# Antibody Fv variants against the UPF0434 protein GM160_07700

The target is the bacterial UPF0434 protein GM160_07700.

Target sequence: MDKKLLDILVCPVTKGPLIYDKSNDELISLSAHLAYPVRDGIPVMLEDEARRLEDEEYQAWRKKHPATTDTRGDAGA

Starting Fv, with heavy (HC) and light (LC) chains each numbered sequentially: VH: QITLKESGPTLVKPTQTLTLTCTFSGFSLNKGNLFMSWIRQPPGKALEWLASINENFTKFYNPSLKSRLTVTKDTSKNQVVLTMTNMDPVDTATYYCARETVRGFDYWGQGTLVTVSS VL: DIQMTQSPSSLSTSVGDRVTITCRASQDIRSRLAWYQQKPGKAPKLLIYDASKLQSGVASRFSGSGSGTDFTFTISSLQPEDVATYFCQQYLRFPYTFGQGTKLEIK

All structures and effects on binding described here are computed predictions, plausible perhaps, but not measured.

Trial 1. HC E55I, in CDR-H2, is predicted to impair binding severely. In the starting design, the glutamate hydrogen-bonds to target H33 and Y58 and rests against the histidine. Isoleucine can form neither bond, which may be why the variant cannot be placed reliably on the target. The starting Fv remains the working design.

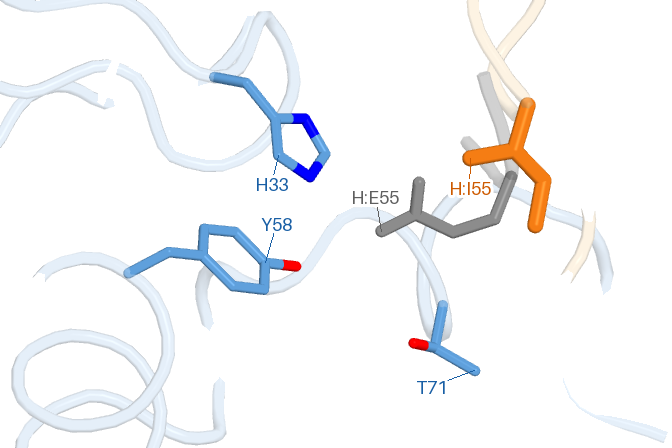
HC E55I near target H33, Y58 and T71, with the old side chain in gray, the new one in orange and target residues in blue. These views use one predicted model apiece and draw its polar contacts as dashes; a bond that most other predictions lack is treated as absent in the text.

Trial 2. With HC T58I, also in CDR-H2, predicted affinity rises. Threonine lies against target T14 and A32 and hydrogen-bonds to the backbone of target S31. Isoleucine gives up the bond but keeps both packing partners, suggesting that a larger nonpolar surface is worth more here than a hydroxyl. The replacement enters the working design.

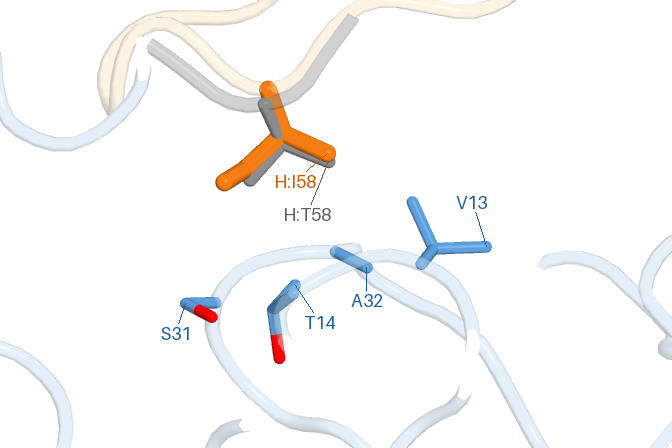
HC T58I beside target V13, T14, S31 and A32.

Trial 3. HC V102N, in CDR-H3, is predicted to improve binding. Valine simply leans on target R52, whereas asparagine hydrogen-bonds to it and touches target D55. An amide probably suits this charged patch better. Elsewhere, LC R30 gains a salt bridge to target E26 while LC R32 loses one to target E54. The replacement is carried forward alongside HC T58I.

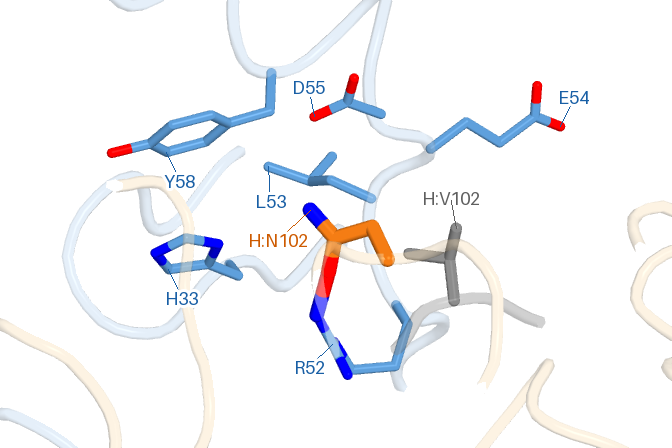
HC V102N with target H33, R52 through D55, and Y58.

Trial 4. HC S28L leaves predicted binding essentially unchanged. Neither serine nor leucine makes a lasting contact with the target from this CDR-H1 position. Contacts appear elsewhere, including a hydrogen bond from the HC N33 backbone to target R52, but they bring no net benefit, and the working design keeps serine.

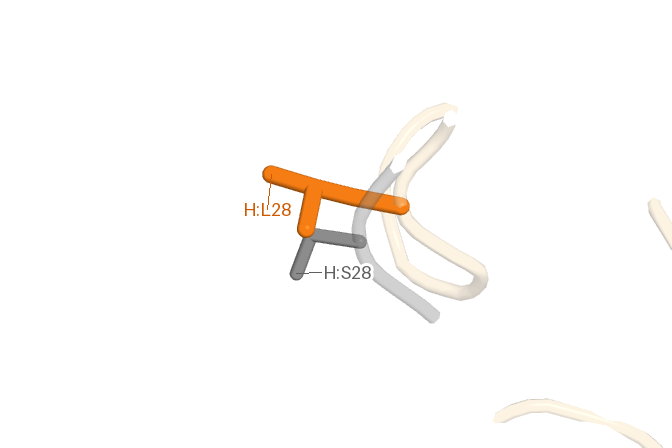
HC S28L, with no target residue near enough to draw.

Trial 5. Predicted binding is weaker with HC E100M, in CDR-H3. Glutamate forms a salt bridge with target R52; methionine still lies against that arginine but cannot offset its charge. The positive LC R32 also comes close to target R52, and the bridge from LC R30 to target E26 disappears. Packing seems a poor substitute for charge pairing, and glutamate stays.

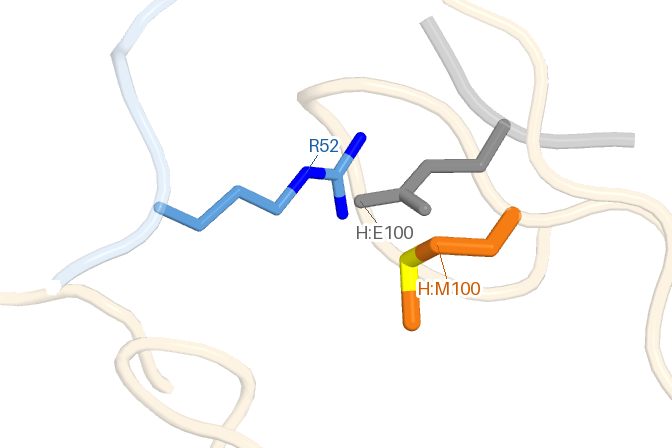
HC E100M next to target R52.

Trial 6. HC F35S, in CDR-H1, has little effect on predicted affinity. The phenyl ring sits against target H33 and R52, while serine has no persistent partner. HC E55 also loses its hydrogen bond to target Y58, though HC F60 gains contact with target A32. The contacts do not explain why these losses are tolerated. The working design retains phenylalanine.

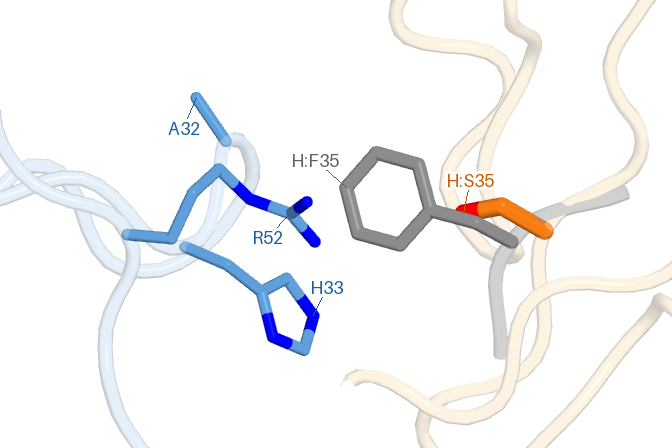
HC F35S beside target A32, H33 and R52.

Trial 7. With HC E100R, predicted affinity falls sharply. The replacement puts a positive charge where glutamate pairs with target R52, and no dependable bound arrangement emerges. Repulsion between the two arginines would explain why this costs more than neutral methionine does. The working design is unchanged.

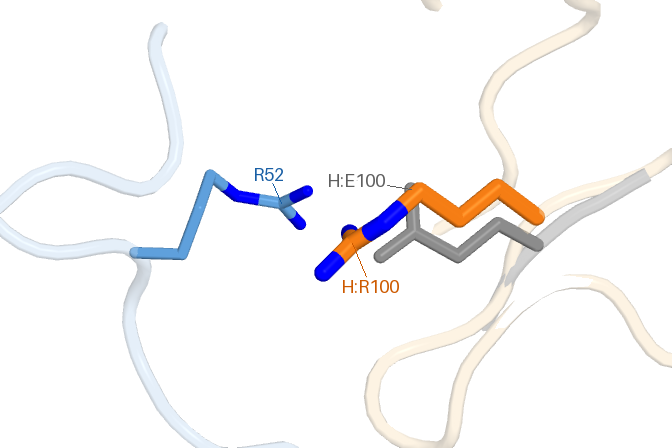
HC E100R laid onto the working design's pose, with target R52.

Trial 8. Predicted binding holds about level with HC F35Y. Tyrosine preserves the ring contacts with target H33 and R52 and adds a hydrogen bond to the backbone of target A32. Meanwhile, the bond between HC E55 and target Y58 is lost, so gain and loss may cancel. The replacement is not adopted.

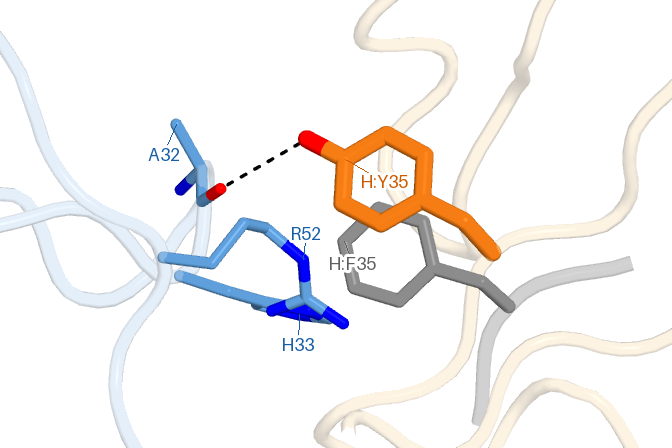
HC F35Y with target A32, H33 and R52.

Trial 9. LC Y96N, in CDR-L3, makes no appreciable difference to predicted binding. Tyrosine both hydrogen-bonds to target R52 and presses against it, and asparagine keeps just the bond. HC F35 also stops touching that arginine, while HC E100 gains packing against it. The ring at LC position 96 appears dispensable in this setting, but with no gain from removing it, tyrosine stays.

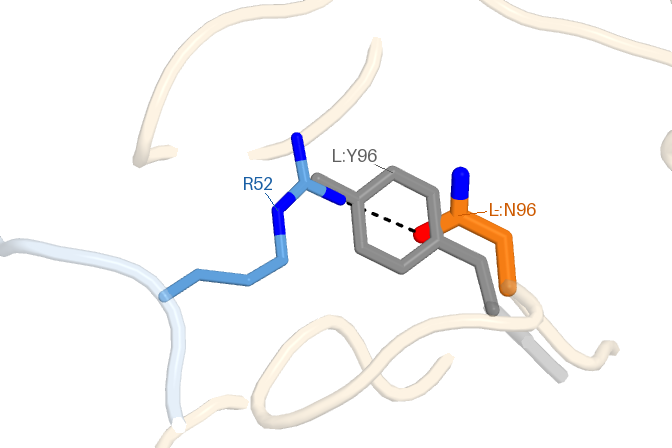
LC Y96N next to target R52.

Trial 10. Predicted binding is stronger with LC Y91P, in CDR-L3. Both residues only graze target R52, so the benefit is probably indirect, perhaps through proline restricting the shape of the loop. The HC N33 backbone gains a hydrogen bond to target R52 and HC N102 settles against target E54, while LC F94 and LC Y96 cease to pack against target R52. Proline joins the working design.

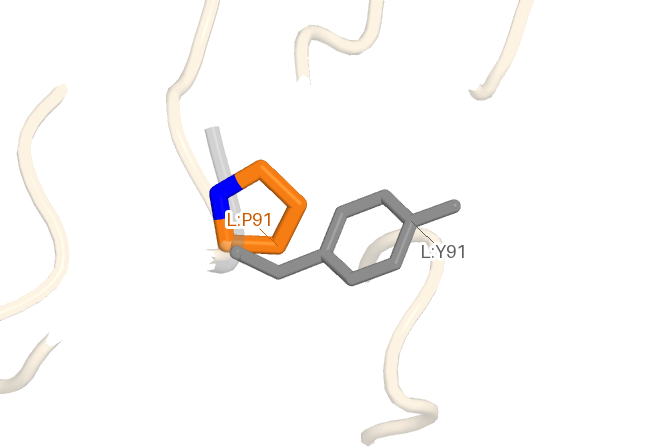
LC Y91P, with no target residue within drawing distance.

Trial 11. HC G32Y, in CDR-H1, is predicted to impair binding. Glycine makes glancing contact with target H33, Y58 and Q59, and tyrosine finds no stable partner despite its size. The neighbouring HC N33 loses hydrogen bonds to target H33 and R52. Glycine may permit a backbone shape that positions this neighbour, and it is retained.

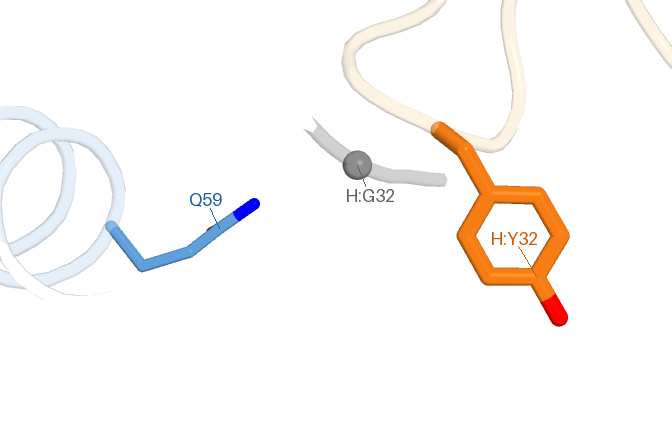
HC G32Y near target Q59.

Trial 12. LC R30E, in CDR-L1, makes predicted binding much weaker. Arginine forms a salt bridge with target E26, although it also sits near the positive target R51. Glutamate engages neither, and LC R32 loses a hydrogen bond to the backbone of target R52. Pairing with target E26 apparently outweighs the nearby like charge, and an acid may be repelled there. The working design keeps arginine.

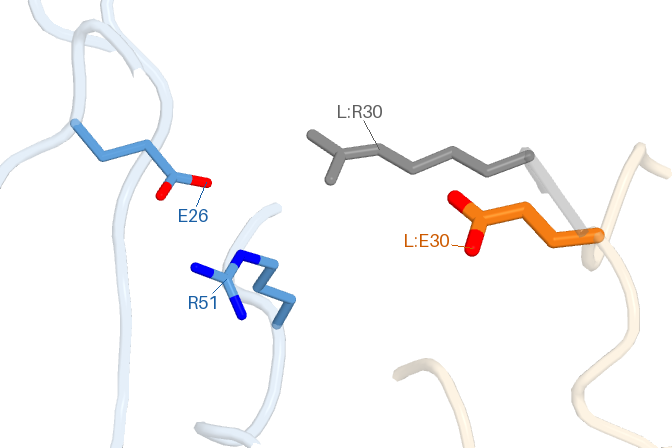
LC R30E with target E26 and R51.

Trial 13. HC F35S, now made in the working design that carries LC Y91P, is predicted to impair binding greatly. Serine again forfeits the ring contacts with target H33 and R52, but this time HC N33 also loses hydrogen bonds to target R52 and the target L53 backbone. The proline is the only sequence difference from trial 6. With less LC packing around target R52, the phenyl ring may have become a necessary support, and it stays.

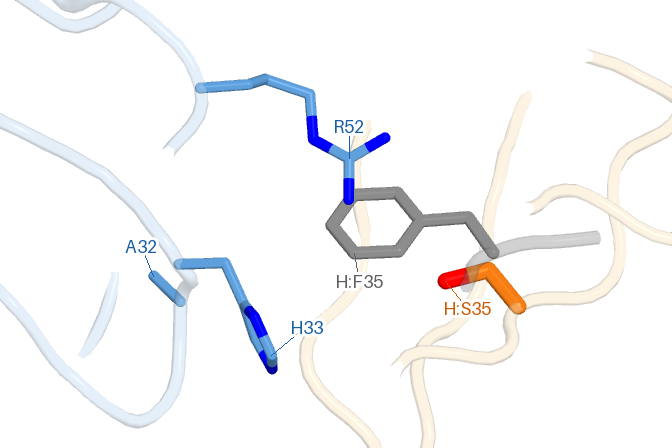
HC F35S shown with target A32, H33 and R52.

Trial 14. Predicted affinity falls steeply with HC I58D. Isoleucine covers target T14 and A32, whereas the aspartate variant has no trustworthy position on the target. Burying a carboxylate against this uncharged patch is likely to be costly, which fits the predicted order of isoleucine, then threonine, then aspartate. Isoleucine is kept.

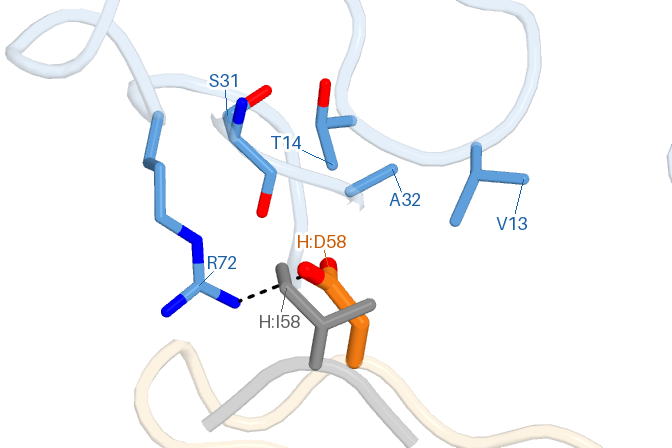
HC I58D among target V13, T14, S31, A32 and R72.

Trial 15. With LC F94N, in CDR-L3, predicted binding is far weaker. Phenylalanine makes a hydrophobic contact with target L34, and with asparagine the placement of the Fv becomes uncertain. A small polar amide presumably cannot shield the leucine as the ring does. The replacement is discarded.

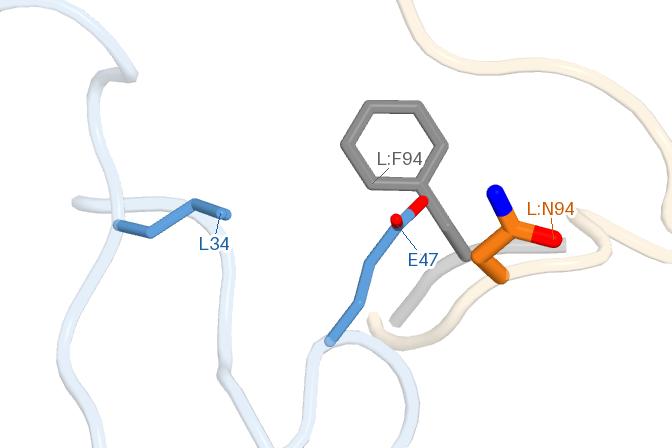
LC F94N laid onto the working design's pose, with target L34 and E47.

Trial 16. HC N33Q, in CDR-H1, brings a large fall in predicted affinity. Asparagine hydrogen-bonds to target H33, R52 and D55 and to the backbone of target L53, while its own backbone also bonds to target R52. Glutamine touches target H33, D55, Y58 and Q59 but makes none of those bonds. One extra methylene seems to push the amide out of register with its partners. Asparagine remains.

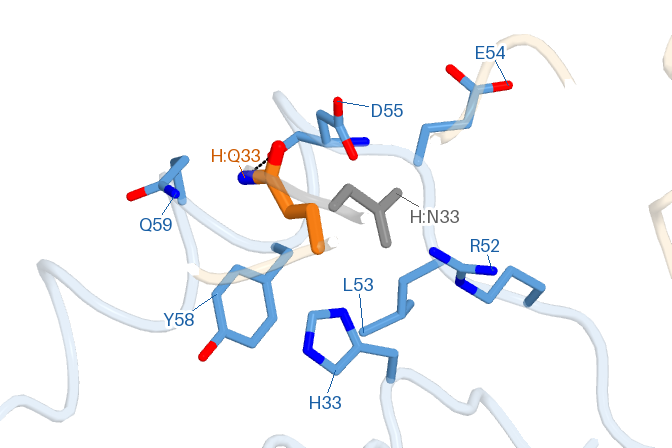
HC N33Q with target H33, R52 through D55, Y58 and Q59.

Trial 17. HC N33S is predicted to impair binding, though less than glutamine does. Serine keeps a contact with target D55 but loses the hydrogen-bond network and the packing against target Y58. It is probably too short to span the same partners, yet easier to accommodate than an overlong side chain. The working design again keeps asparagine.

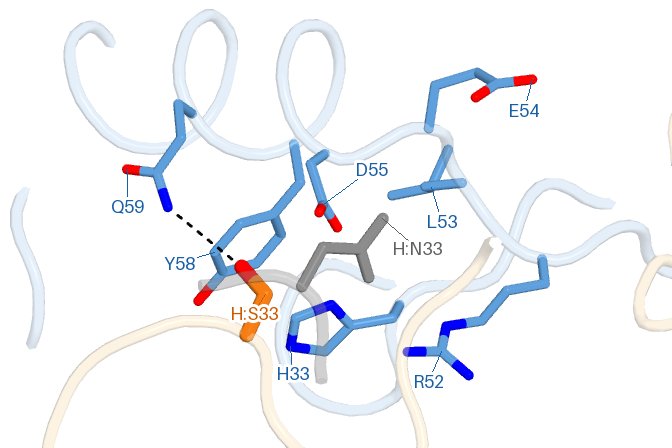
HC N33S with target H33, R52 through D55, Y58 and Q59.

Trial 18. Predicted binding is much weaker with HC F35D. Aspartate trades the ring contacts with target H33 and R52 for a salt bridge to that arginine. HC N33 loses its backbone bond to target R52, its bond to the target L53 backbone and its contact with target Y58. Since HC E100 already offers the arginine a countercharge, a second acid may add too little to make up for the ring. Phenylalanine is retained.

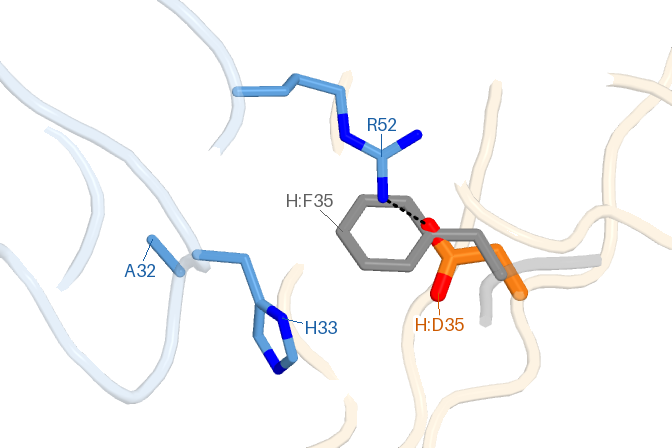
HC F35D beside target A32, H33 and R52.

The best design overall is the working design from trial 10, which carries HC T58I, HC V102N and LC Y91P. Its predicted binding is much stronger than that of the starting Fv, and its interface is modelled with confidence.

Final sequence: VH: QITLKESGPTLVKPTQTLTLTCTFSGFSLNKGNLFMSWIRQPPGKALEWLASINENFIKFYNPSLKSRLTVTKDTSKNQVVLTMTNMDPVDTATYYCARETNRGFDYWGQGTLVTVSS VL: DIQMTQSPSSLSTSVGDRVTITCRASQDIRSRLAWYQQKPGKAPKLLIYDASKLQSGVASRFSGSGSGTDFTFTISSLQPEDVATYFCQQPLRFPYTFGQGTKLEIK

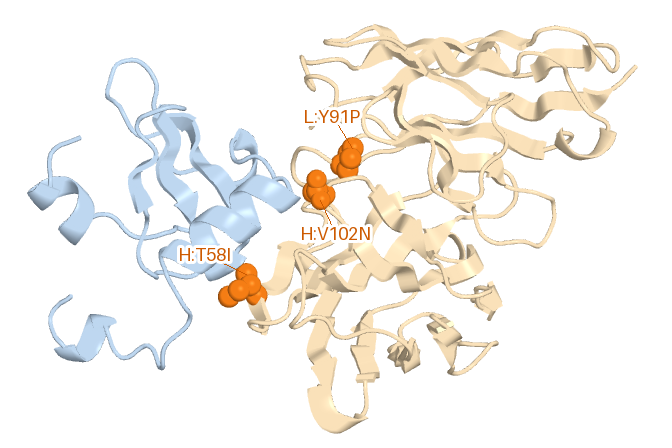
The whole final complex, with the target in pale blue, the binder in pale orange and side chains that differ from the start as orange spheres.

The predictions favor a binder that surrounds target H33 and R52 with well-placed polar groups. These include asparagine at HC 33, glutamate at HC 55 to bond with target H33 and Y58, and glutamate at HC 100 to pair with target R52. Asparagine is preferred to valine at HC 102, beside the charged stretch from target R52 to D55, and arginine at LC 30 complements target E26.

Nonpolar contacts are favored next to this polar centre, with isoleucine at HC 58 against target T14 and A32, and phenylalanine at LC 94 against target L34. Glycine at HC 32 and proline at LC 91 appear to help through loop shape. An aromatic ring at HC 35 is favored once that proline is present, so tolerance seen in one design, such as at LC 96, may not transfer to the next.

The predictions argue against reversing the charge at HC 100 or LC 30, exchanging the HC 55 or HC 100 glutamate for a hydrophobic residue, placing aspartate at HC 35 or HC 58, or putting a small polar residue at LC 94. They also disfavor adding bulk at HC 32 and either lengthening or shortening the side chain at HC 33.